# Designing a nanobody against a Massilia PEP-CTERM protein

Target, a PEP-CTERM protein-sorting domain-containing protein from Massilia (possibly a single domain of it): MRTQYPLSLKPLCLAVLLCAAGAARADIHVYTNAADFMSAVSAPGIDTYDDLRVQQYGDTLLRNAGSYDYQAYSYGALWGAGGPGDYWLSNNTQADTIVFSNFSGGVSAFGGQFFASDIAGQFLPSGSLTLTASDGDTLSYALDGATETSFLGFVSTSALESVTLQANGSYWPTANNVMLAVPEPATYGMLLAGLGLFGLAARRRR

Starting binder, a 113-residue nanobody: DVQLQASGGGSVQAGGSLRLSCVASQNIDSFPNIGWYRQVPGSQRERVALIIGSITYSAGSVEGRFTISRDNAKNSIYLQMNNLKPEDSAVYYCRAASDYSYWGQGTQVTVSS

Folding the sequences together gives this model.
């Protein structure tokens, strides 16, 4: 009989927690508020999808969010959704994911507004969606009770590889106003630190 | 249940300026999406400016000329339009969105050459 009681179990559990904490490679932070997301990033660009229409676009679109490039992909095809003045990105098949990837070099932040749409490509209230961000490690977030403006953002301490969007019910995953950004890089951090030192130097001018 | 009242349209010569205003019937401080849109008869409505959080966006056709802003104390949304061109002539609509989208009734802008 194995008699490995509390001491073996307690040190192993603590070691596992410390190893998991010390080995955690998912340095992806989640933001559910656009203002907080914007405060955590630099040089954001937006893709409003204003050029889309309610039609099929095949499985792949090459897109821009401001000066940043990215790819949108869905196995069964991408579709435009929404209507005049506010078009969105969706897909053909409810169960398929939309994959955002091939980001311009240096992109480490992805955000946007996510919700459900119906077969006509129109807003469905209270959808549930799962987004999964990857920077080599993964982090998933379930966005429940989605509204037309429900925001989710991911900020990685490294480059993002992908973000996926999936509907959790019998409706279509839908994205609007996708945002790409860079983190506060060492250069920007040094610039901000330099502005602080410049403020100290300005104080010394007296 | 939110009404938006747009105003400030009118006639102006090319190169002139106008400021559009949109007053909400209730507080819109927490509304995530604030925008201005325009439509020429027979054409689709187009977005000209948008605020989400702290980010602002202007369509390429109006970039550098139009500036969107909000004044939460007055429940108001503004569009400052500078260096107006004849192709800017349209009905301008304000929008505020949270759970649902709310639209103003529109205000006409006419730019003569």
């Amino acid at each position: 009989m194995r008699t490995q009681y509390p001491l073996s179990l307690k040190p192993l559990c603590l070691a596992v927690l410390l190893c998991a904490a010390g080995a955690a490679r998912a340095d992806i932070h989640v933001y559910t508020n656009a203002a907080d997301f914007m405060s955590a990033v630099s040089a954001p660009g937006i893709d409003t999808y204003d050029d889309l229409r309610v039609q099929q676009y095949g499985d792949t679109l090459l897109r821009n969010a401001g000066s940043y490039d990215y790819q949108a992909y869905s196995y069964g095809a991408l579709w435009g959704a929404g209507g005049p003045g506010d078009y969105w990105l969706s897909n053909n098949t409810q169960a398929d994911t939309i994959v955002f990837s091939n980001f311009s070099g240096g992109v480490s932040a992805f955000g946007g507004q996510f919700f459900a749409s119906d077969i006509a490509g129109q807003f469905l209230p209270s959808g549930s969606l799962t987004l999964t961000a990857s920077d080599g490690d993964t982090l998933s977030y379930a966005l429940d009770g989605a509204t037309e403006t429900s925001f989710l953002g991911f900020v990685s301490t490294s480059a993002l590889e992908s973000v996926t969007l999936q509907a959790n019910g019998s409706y279509w995953p839908t994205a609007n106003n996708v945002m790409l950004a860079v983190p506060e890089p060492a250069t920007y951090g040094m610039l901000l630190a330099g502005l602080g030192l410049f403020g100290l130097a300005a104080r010394r001018r007296r | 249940d939110v009404q938006l009242q747009a105003s400030g349209g009118g006639s102006v010569q090319a190169g002139g300026s106008l400021r559009l205003s949109c007053v909400a019937s209730q507080n819109i401080d927490s509304f995530p999406n604030i925008g201005w849109y325009r439509q020429v008869p027979g054409s689709q409505r187009e977005r000209v400016a948008l605020i989400i959080g702290s980010i602002t966006y202007s369509a390429g056709s109006v970039e550098g000329r139009f500036t969107i802003s909000r004044d939460n104390a007055k429940n108001s949304i503004y569009l400052q339009m500078n260096n107006l061109k004849p192709e800017d002539s349209a009905v301008y609509y304000c929008r505020a969105a949270s759970d649902y989208s709310y639209w103003g009734q529109g205000t006409q802008v006419t730019v003569s050459s």

The target site combined helix residues (A34, A35, M38), strand residues (I46, Y87, Q113, N176, M179) and loop residues, including P44, the acidic D50 and D86, T147 to T149, and N177. The binder's CDR1 lay against Q113 and T149, CDR2 covered the largely hydrophobic surface around I46 and M179, and CDR3 reached D86 and T147 to T149. Its framework also touched the target near G85.

Every structure and binding outcome here came from computation, and none was measured. Numbering runs sequentially along each chain, without an antibody scheme. Mutations always refer to the binder, and each candidate was built on the best design so far and compared with it.

## 1. Y57->V

The model said Y57->V left binding about the same. This CDR2 tyrosine had packed against target I46 and T48, whereas the smaller valine reached only T48. The ring's contact with I46 therefore appeared dispensable, but removing it gained nothing, and Y57 stayed.

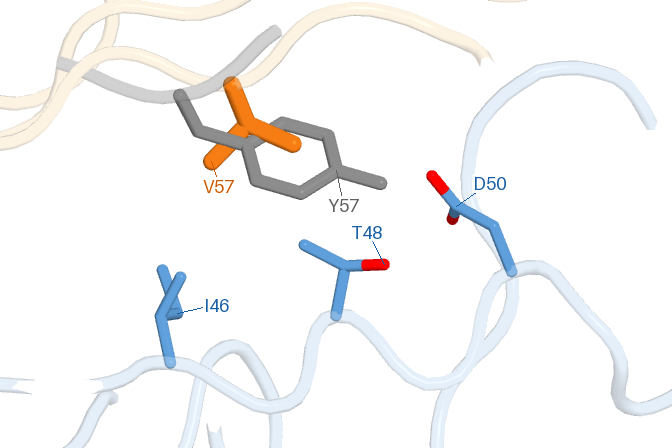
Y57->V beside target I46, T48 and D50, with the old side chain gray, the new one orange and target residues blue. The close-ups each come from a single predicted structure, whose polar contacts are dashed; the discussion ignores those that don't recur across predictions.

## 2. D29->S

D29->S seemed to do nothing for predicted binding. Neither aspartate nor serine made a lasting target contact from this CDR1 position, so the charge probably mattered little to the interface. The starting design was retained.

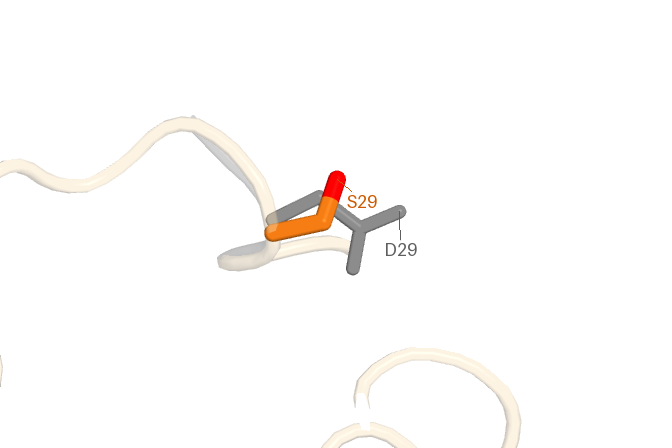
D29->S, with no target residue near enough to be drawn.

## 3. Y100->G

When the binder took on Y100->G, the expected result was an improvement in binding. Neither residue at this CDR3 position touched the target consistently, and binder R95 even lost its salt bridge to target E148, so the contacts did not explain the gain. Glycine may have let the loop settle more comfortably. This became the best design so far.

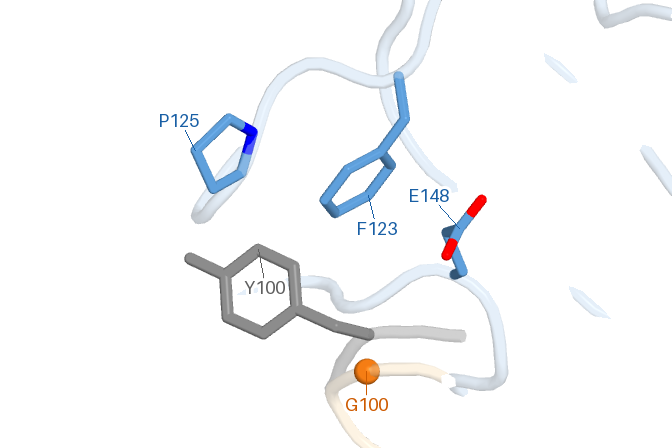
Y100->G with target F123, P125 and E148.

## 4. P32->G + N33->Q + I34->L

For P32->G + N33->Q + I34->L, the predicted outcome was a gain of affinity. In CDR1, proline had rested against target T149, while glycine instead made a backbone hydrogen bond to target Q113. Glutamine preserved asparagine's hydrogen bond to Q113 and its packing on T149, and binder position 34 had no stable contact before or after. Binder R95 also regained its salt bridge to target E148.

Glycine permits backbone shapes that proline forbids, which may have helped, but no single mutation could be credited. All three were carried forward.

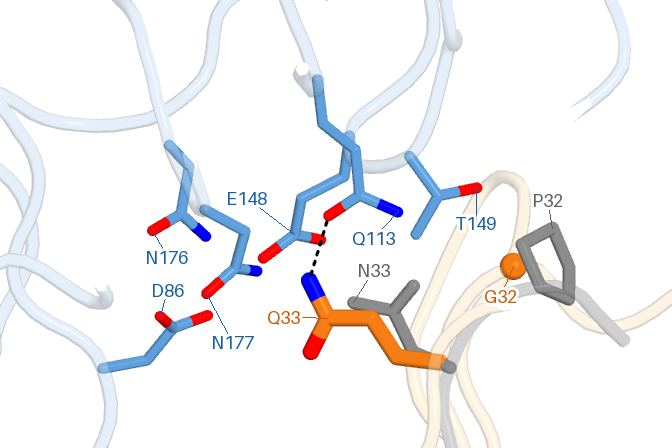
P32->G and N33->Q near target Q113, T149 and N177.

## 5. I52->H

The I52->H variant was predicted to bind far less tightly than the best design so far. This CDR2 isoleucine had packed against target N177 and M179, and with histidine the model could not place the binder reliably. A flat, polar ring was probably a poor substitute for a branched hydrocarbon beside methionine. The mutation was dropped.

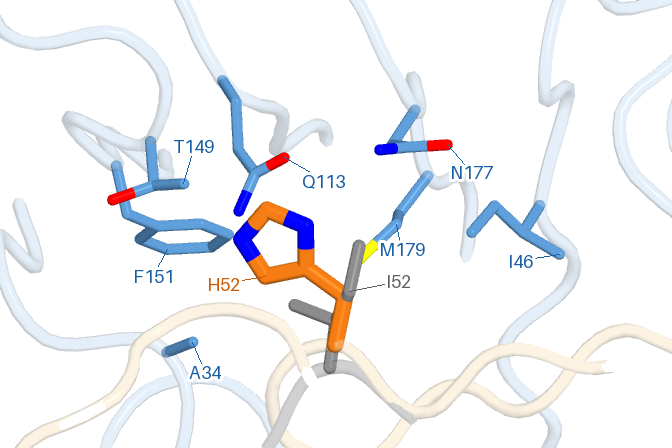
I52->H overlaid on the earlier design's pose, near target Q113, N177 and M179.

## 6. Q33->L

The model said Q33->L weakened the interface. Glutamine had hydrogen-bonded to target Q113 and packed on T149, whereas leucine only grazed these residues and N177. Leucine is similar in size but has no side-chain donor or acceptor, suggesting that this polar patch needed a polar partner. Q33 was kept.

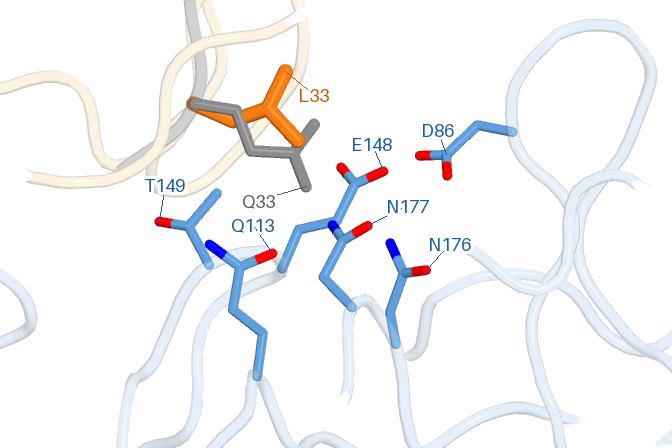
Q33->L among target Q113, T149 and N177.

## 7. G32->L

G32->L seemed to hurt predicted binding badly. Glycine's backbone had hydrogen-bonded to target Q113, and the leucine variant had no dependable docked structure. A bulky side chain may have prevented that close approach or changed the loop's shape. G32 remained.

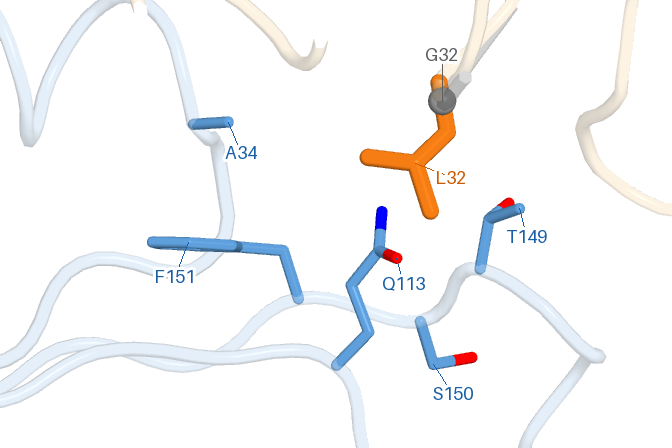
G32->L overlaid on the earlier design's pose, near target Q113, T149 and F151.

## 8. S98->G + D99->W + S101->T

With S98->G + D99->W + S101->T, the expected result was a large loss of binding. In CDR3, S98 had made a backbone hydrogen bond to target T149, D99 had packed on T147, and S101 had brushed E148. The variant's placement was too uncertain to assign new contacts. Extra flexibility or tryptophan's bulk could have disturbed the loop, but the causes could not be separated. None was adopted.

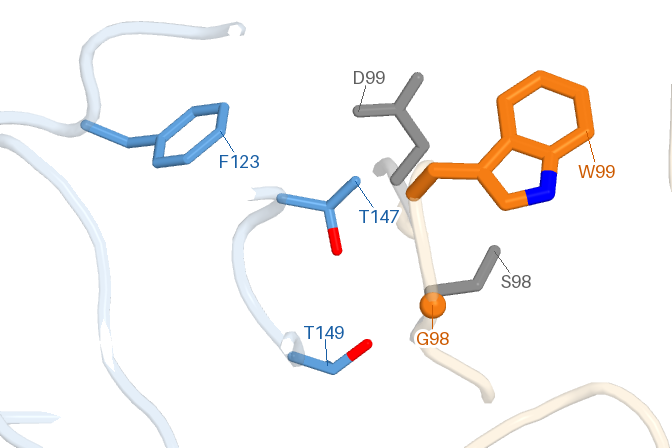
S98->G and D99->W overlaid on the earlier design's pose, with target F123, T147 and T149.

## 9. I52->V + R95->G + S98->T

The predicted outcome of I52->V + R95->G + S98->T was a steep fall in affinity. Together they shortened the side chain facing target N177 and M179, removed the arginine paired with target D86 and E148, and added branching where the backbone bonded to target T149. No convincing complex emerged. With so much altered, no one mutation could be blamed, and the set was discarded.

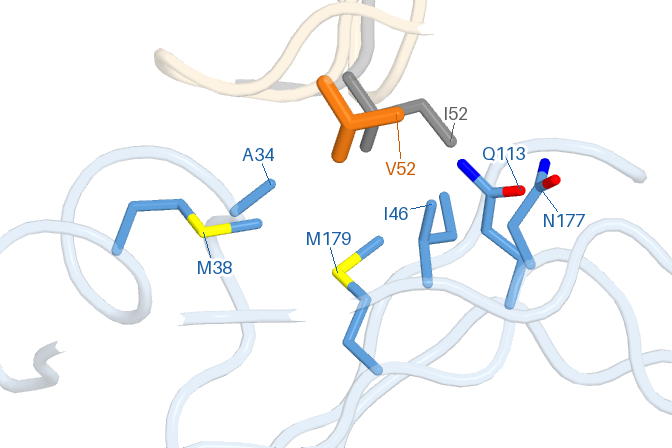
I52->V near target I46, N177 and M179.

## 10. I52->A

The I52->A variant was computed to bind much more weakly, and its position on the target was unresolved. Alanine kept the nonpolar character but lacked most of the side chain that had met target N177 and M179. Read alongside histidine, this suggested that the position needed sufficient volume as well as suitable chemistry. I52 stayed.

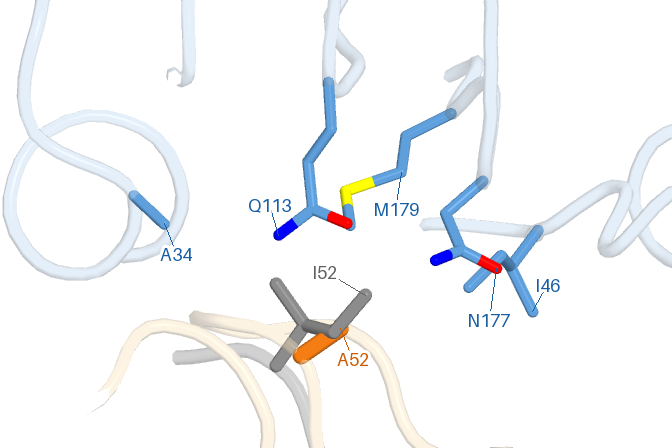
I52->A overlaid on the earlier design's pose, near target I46, N177 and M179.

## 11. R95->M

The model said R95->M greatly weakened the interface. This CDR3 arginine had formed salt bridges with target D86 and E148, and without it no binding arrangement was trustworthy. Methionine is also long and flexible, but uncharged, which pointed to the positive charge as the important feature. R95 was retained.

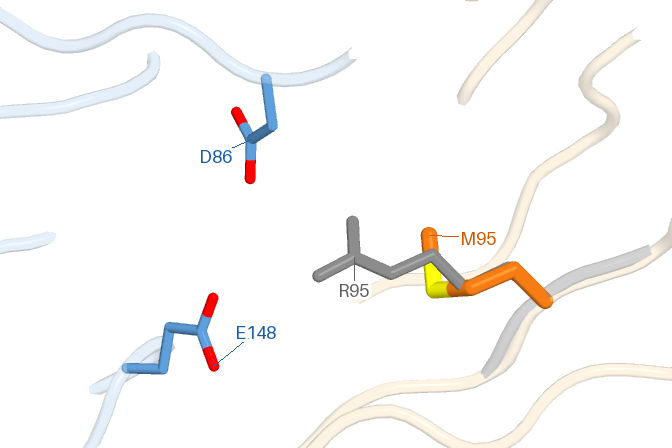
R95->M overlaid on the earlier design's pose, with target D86 and E148.

## 12. S54->I

S54->I seemed to do considerable harm to predicted binding. The CDR2 serine had only skimmed target M38. Isoleucine packed against it, but the neighboring binder I55 lost contact with target I46. The added bulk may have pushed the loop out of position, costing more than the new hydrophobic contact was worth. Serine was kept.

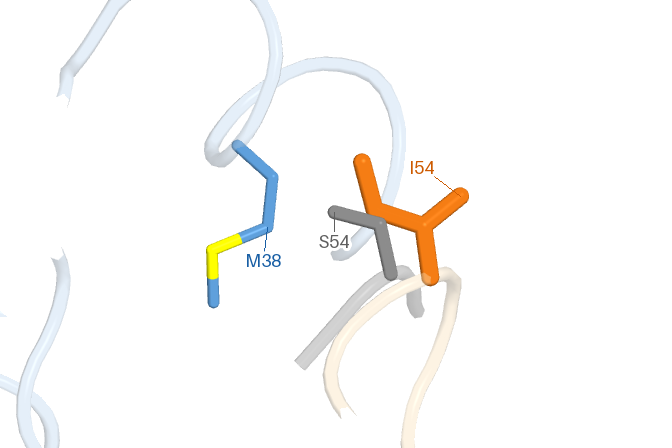
S54->I beside target M38.

## 13. I55->F

When the binder took on I55->F, the expected result was stronger binding. This CDR2 isoleucine had packed against target M38, P44, I46 and M179, and phenylalanine kept these contacts except for M179. The gain therefore probably reflected a better fit to this hydrophobic patch, although the contacts alone did not show why. This became the best design so far.

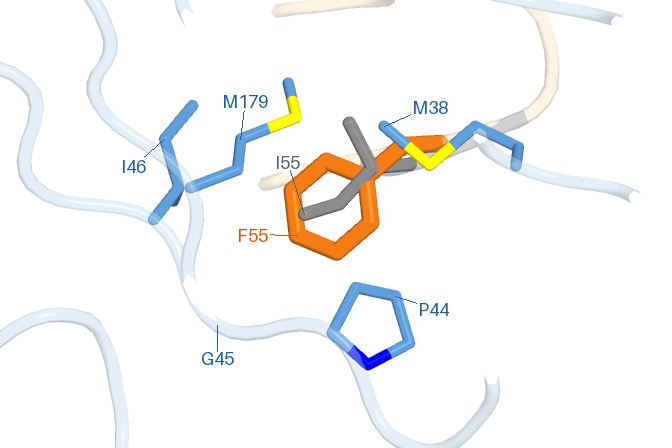
I55->F among target M38, P44, I46 and M179.

## 14. I52->Y

For I52->Y, the predicted outcome was a large loss of affinity. Tyrosine kept isoleucine's packing on target N177 and M179, extended to M38, I46, Q113 and F151, and hydrogen-bonded to the N177 backbone. Binder F55 gained packing on target M179 and binder R95 on target D86, while binder Q33 lost its packing on target Q113.

A longer contact list was thus no guarantee of improvement. The ring may have been too large to sit here without disturbing its neighbors, and it was not kept.

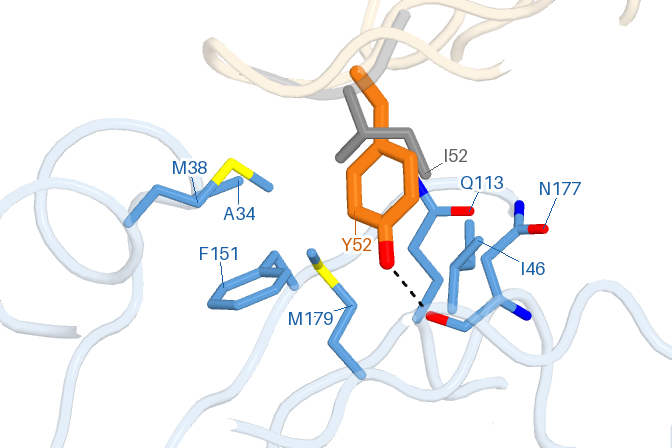
I52->Y surrounded by target M38, I46, Q113, F151, N177 and M179.

## 15. G32->Q

The G32->Q variant was predicted to bind less tightly. Glutamine packed on target T149 but gave up the backbone hydrogen bond to Q113, and binder Q33 lost its packing against both. Since polar glutamine and nonpolar leucine each did worse, the likely problem was room or backbone shape. Glycine stayed.

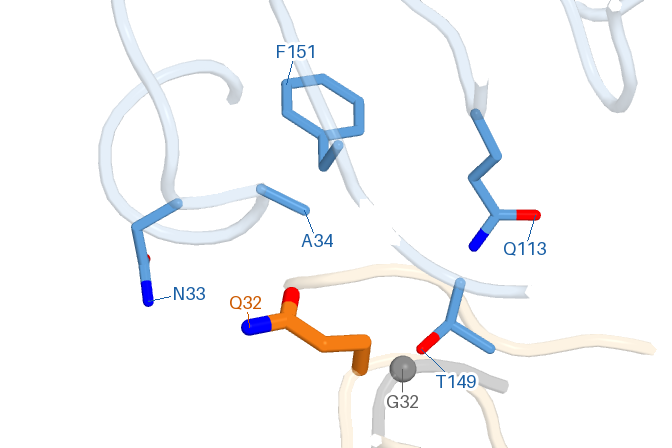
G32->Q near target Q113, T149 and F151.

## 16. F55->L

The model said F55->L left the interface essentially intact. Leucine packed against target M38, P44 and I46, just as phenylalanine had, so an aromatic ring appeared unnecessary. Both differ from the original isoleucine in being unbranched at the beta carbon, which may have suited the patch. With no gain, F55 remained.

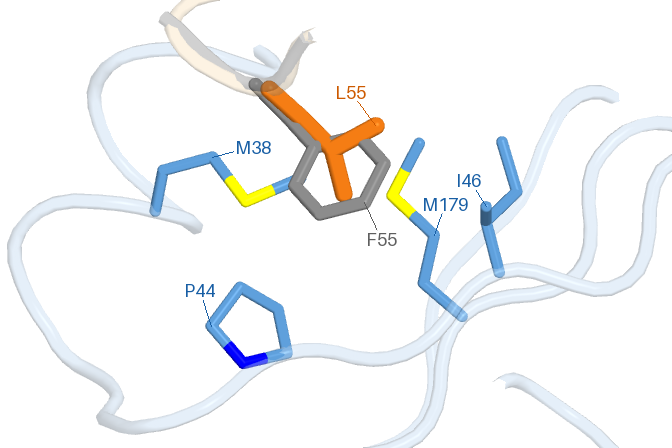
F55->L against target M38, P44, I46 and M179.

## 17. R95->Y

R95->Y seemed to hurt predicted binding severely. The salt bridges to target D86 and E148 vanished, and tyrosine made only glancing contact with D86. Binder Y37 gained a hydrogen bond to the target G85 backbone and binder F55 reached target M179, but binder Q33 lost packing on target Q113 and T149. As with methionine, a neutral side chain apparently could not replace the charge, so arginine stayed.

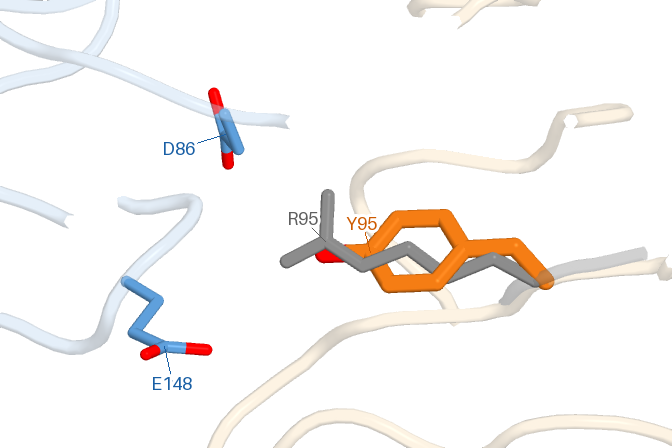
R95->Y facing target D86 and E148.

## 18. I52->N + S98->T + S101->Y

With I52->N + S98->T + S101->Y, the expected result was far weaker binding, and the model found no reliable complex. The mutations put a polar amide where isoleucine had met target N177 and M179, and enlarged the CDR3 serines beside target T149 and E148. Losing I52 was a plausible cause given the earlier single mutations, but the others may have contributed. The candidate was set aside.

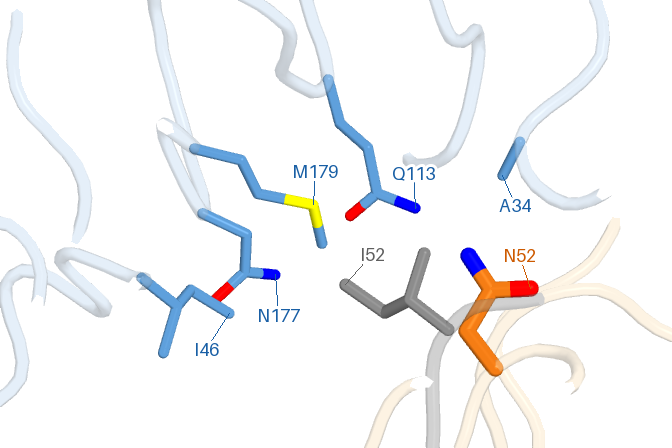
I52->N overlaid on the earlier design's pose, near target I46, N177 and M179.

## The best design and what the target favors

The best design overall was candidate 13: DVQLQASGGGSVQAGGSLRLSCVASQNIDSFGQLGWYRQVPGSQRERVALIIGSFTYSAGSVEGRFTISRDNAKNSIYLQMNNLKPEDSAVYYCRAASDGSYWGQGTQVTVSS

It carried P32->G + N33->Q + I34->L + I55->F + Y100->G. Its interface was modelled with confidence, and it was predicted to bind far better than the starting nanobody.

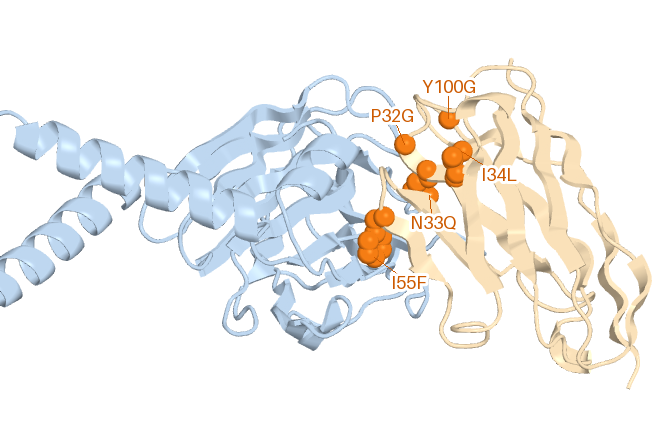
The final complex, with the target pale blue, the binder pale orange and the side chains changed from the start shown as orange spheres.

The predictions favored a closely fitted hydrophobic CDR2. Binder position 52 did best with isoleucine against target N177 and M179, while position 55 accepted phenylalanine or leucine against target M38, P44 and I46. Position 54 did better with a small serine, and position 57 tolerated valine.

The polar side of the site favored glycine at binder position 32 and a hydrogen-bonding side chain at 33, both engaging target Q113, with a positive arginine at 95 facing target D86 and E148. Glycine was preferred to tyrosine at binder position 100, despite making no steady contact. The framework contacts were never varied, so their importance remained untested. They included binder Y37 and R45 with target G85, binder Q44 with target Y87, and binder R47 with target D50 and D86.

The predictions argued against adding bulk at binder positions 32 or 54, putting alanine or a ring at 52, making 33 nonpolar, or neutralizing 95. They also favored leaving S98 and D99 against target T149 and T147, although those were only changed in combinations.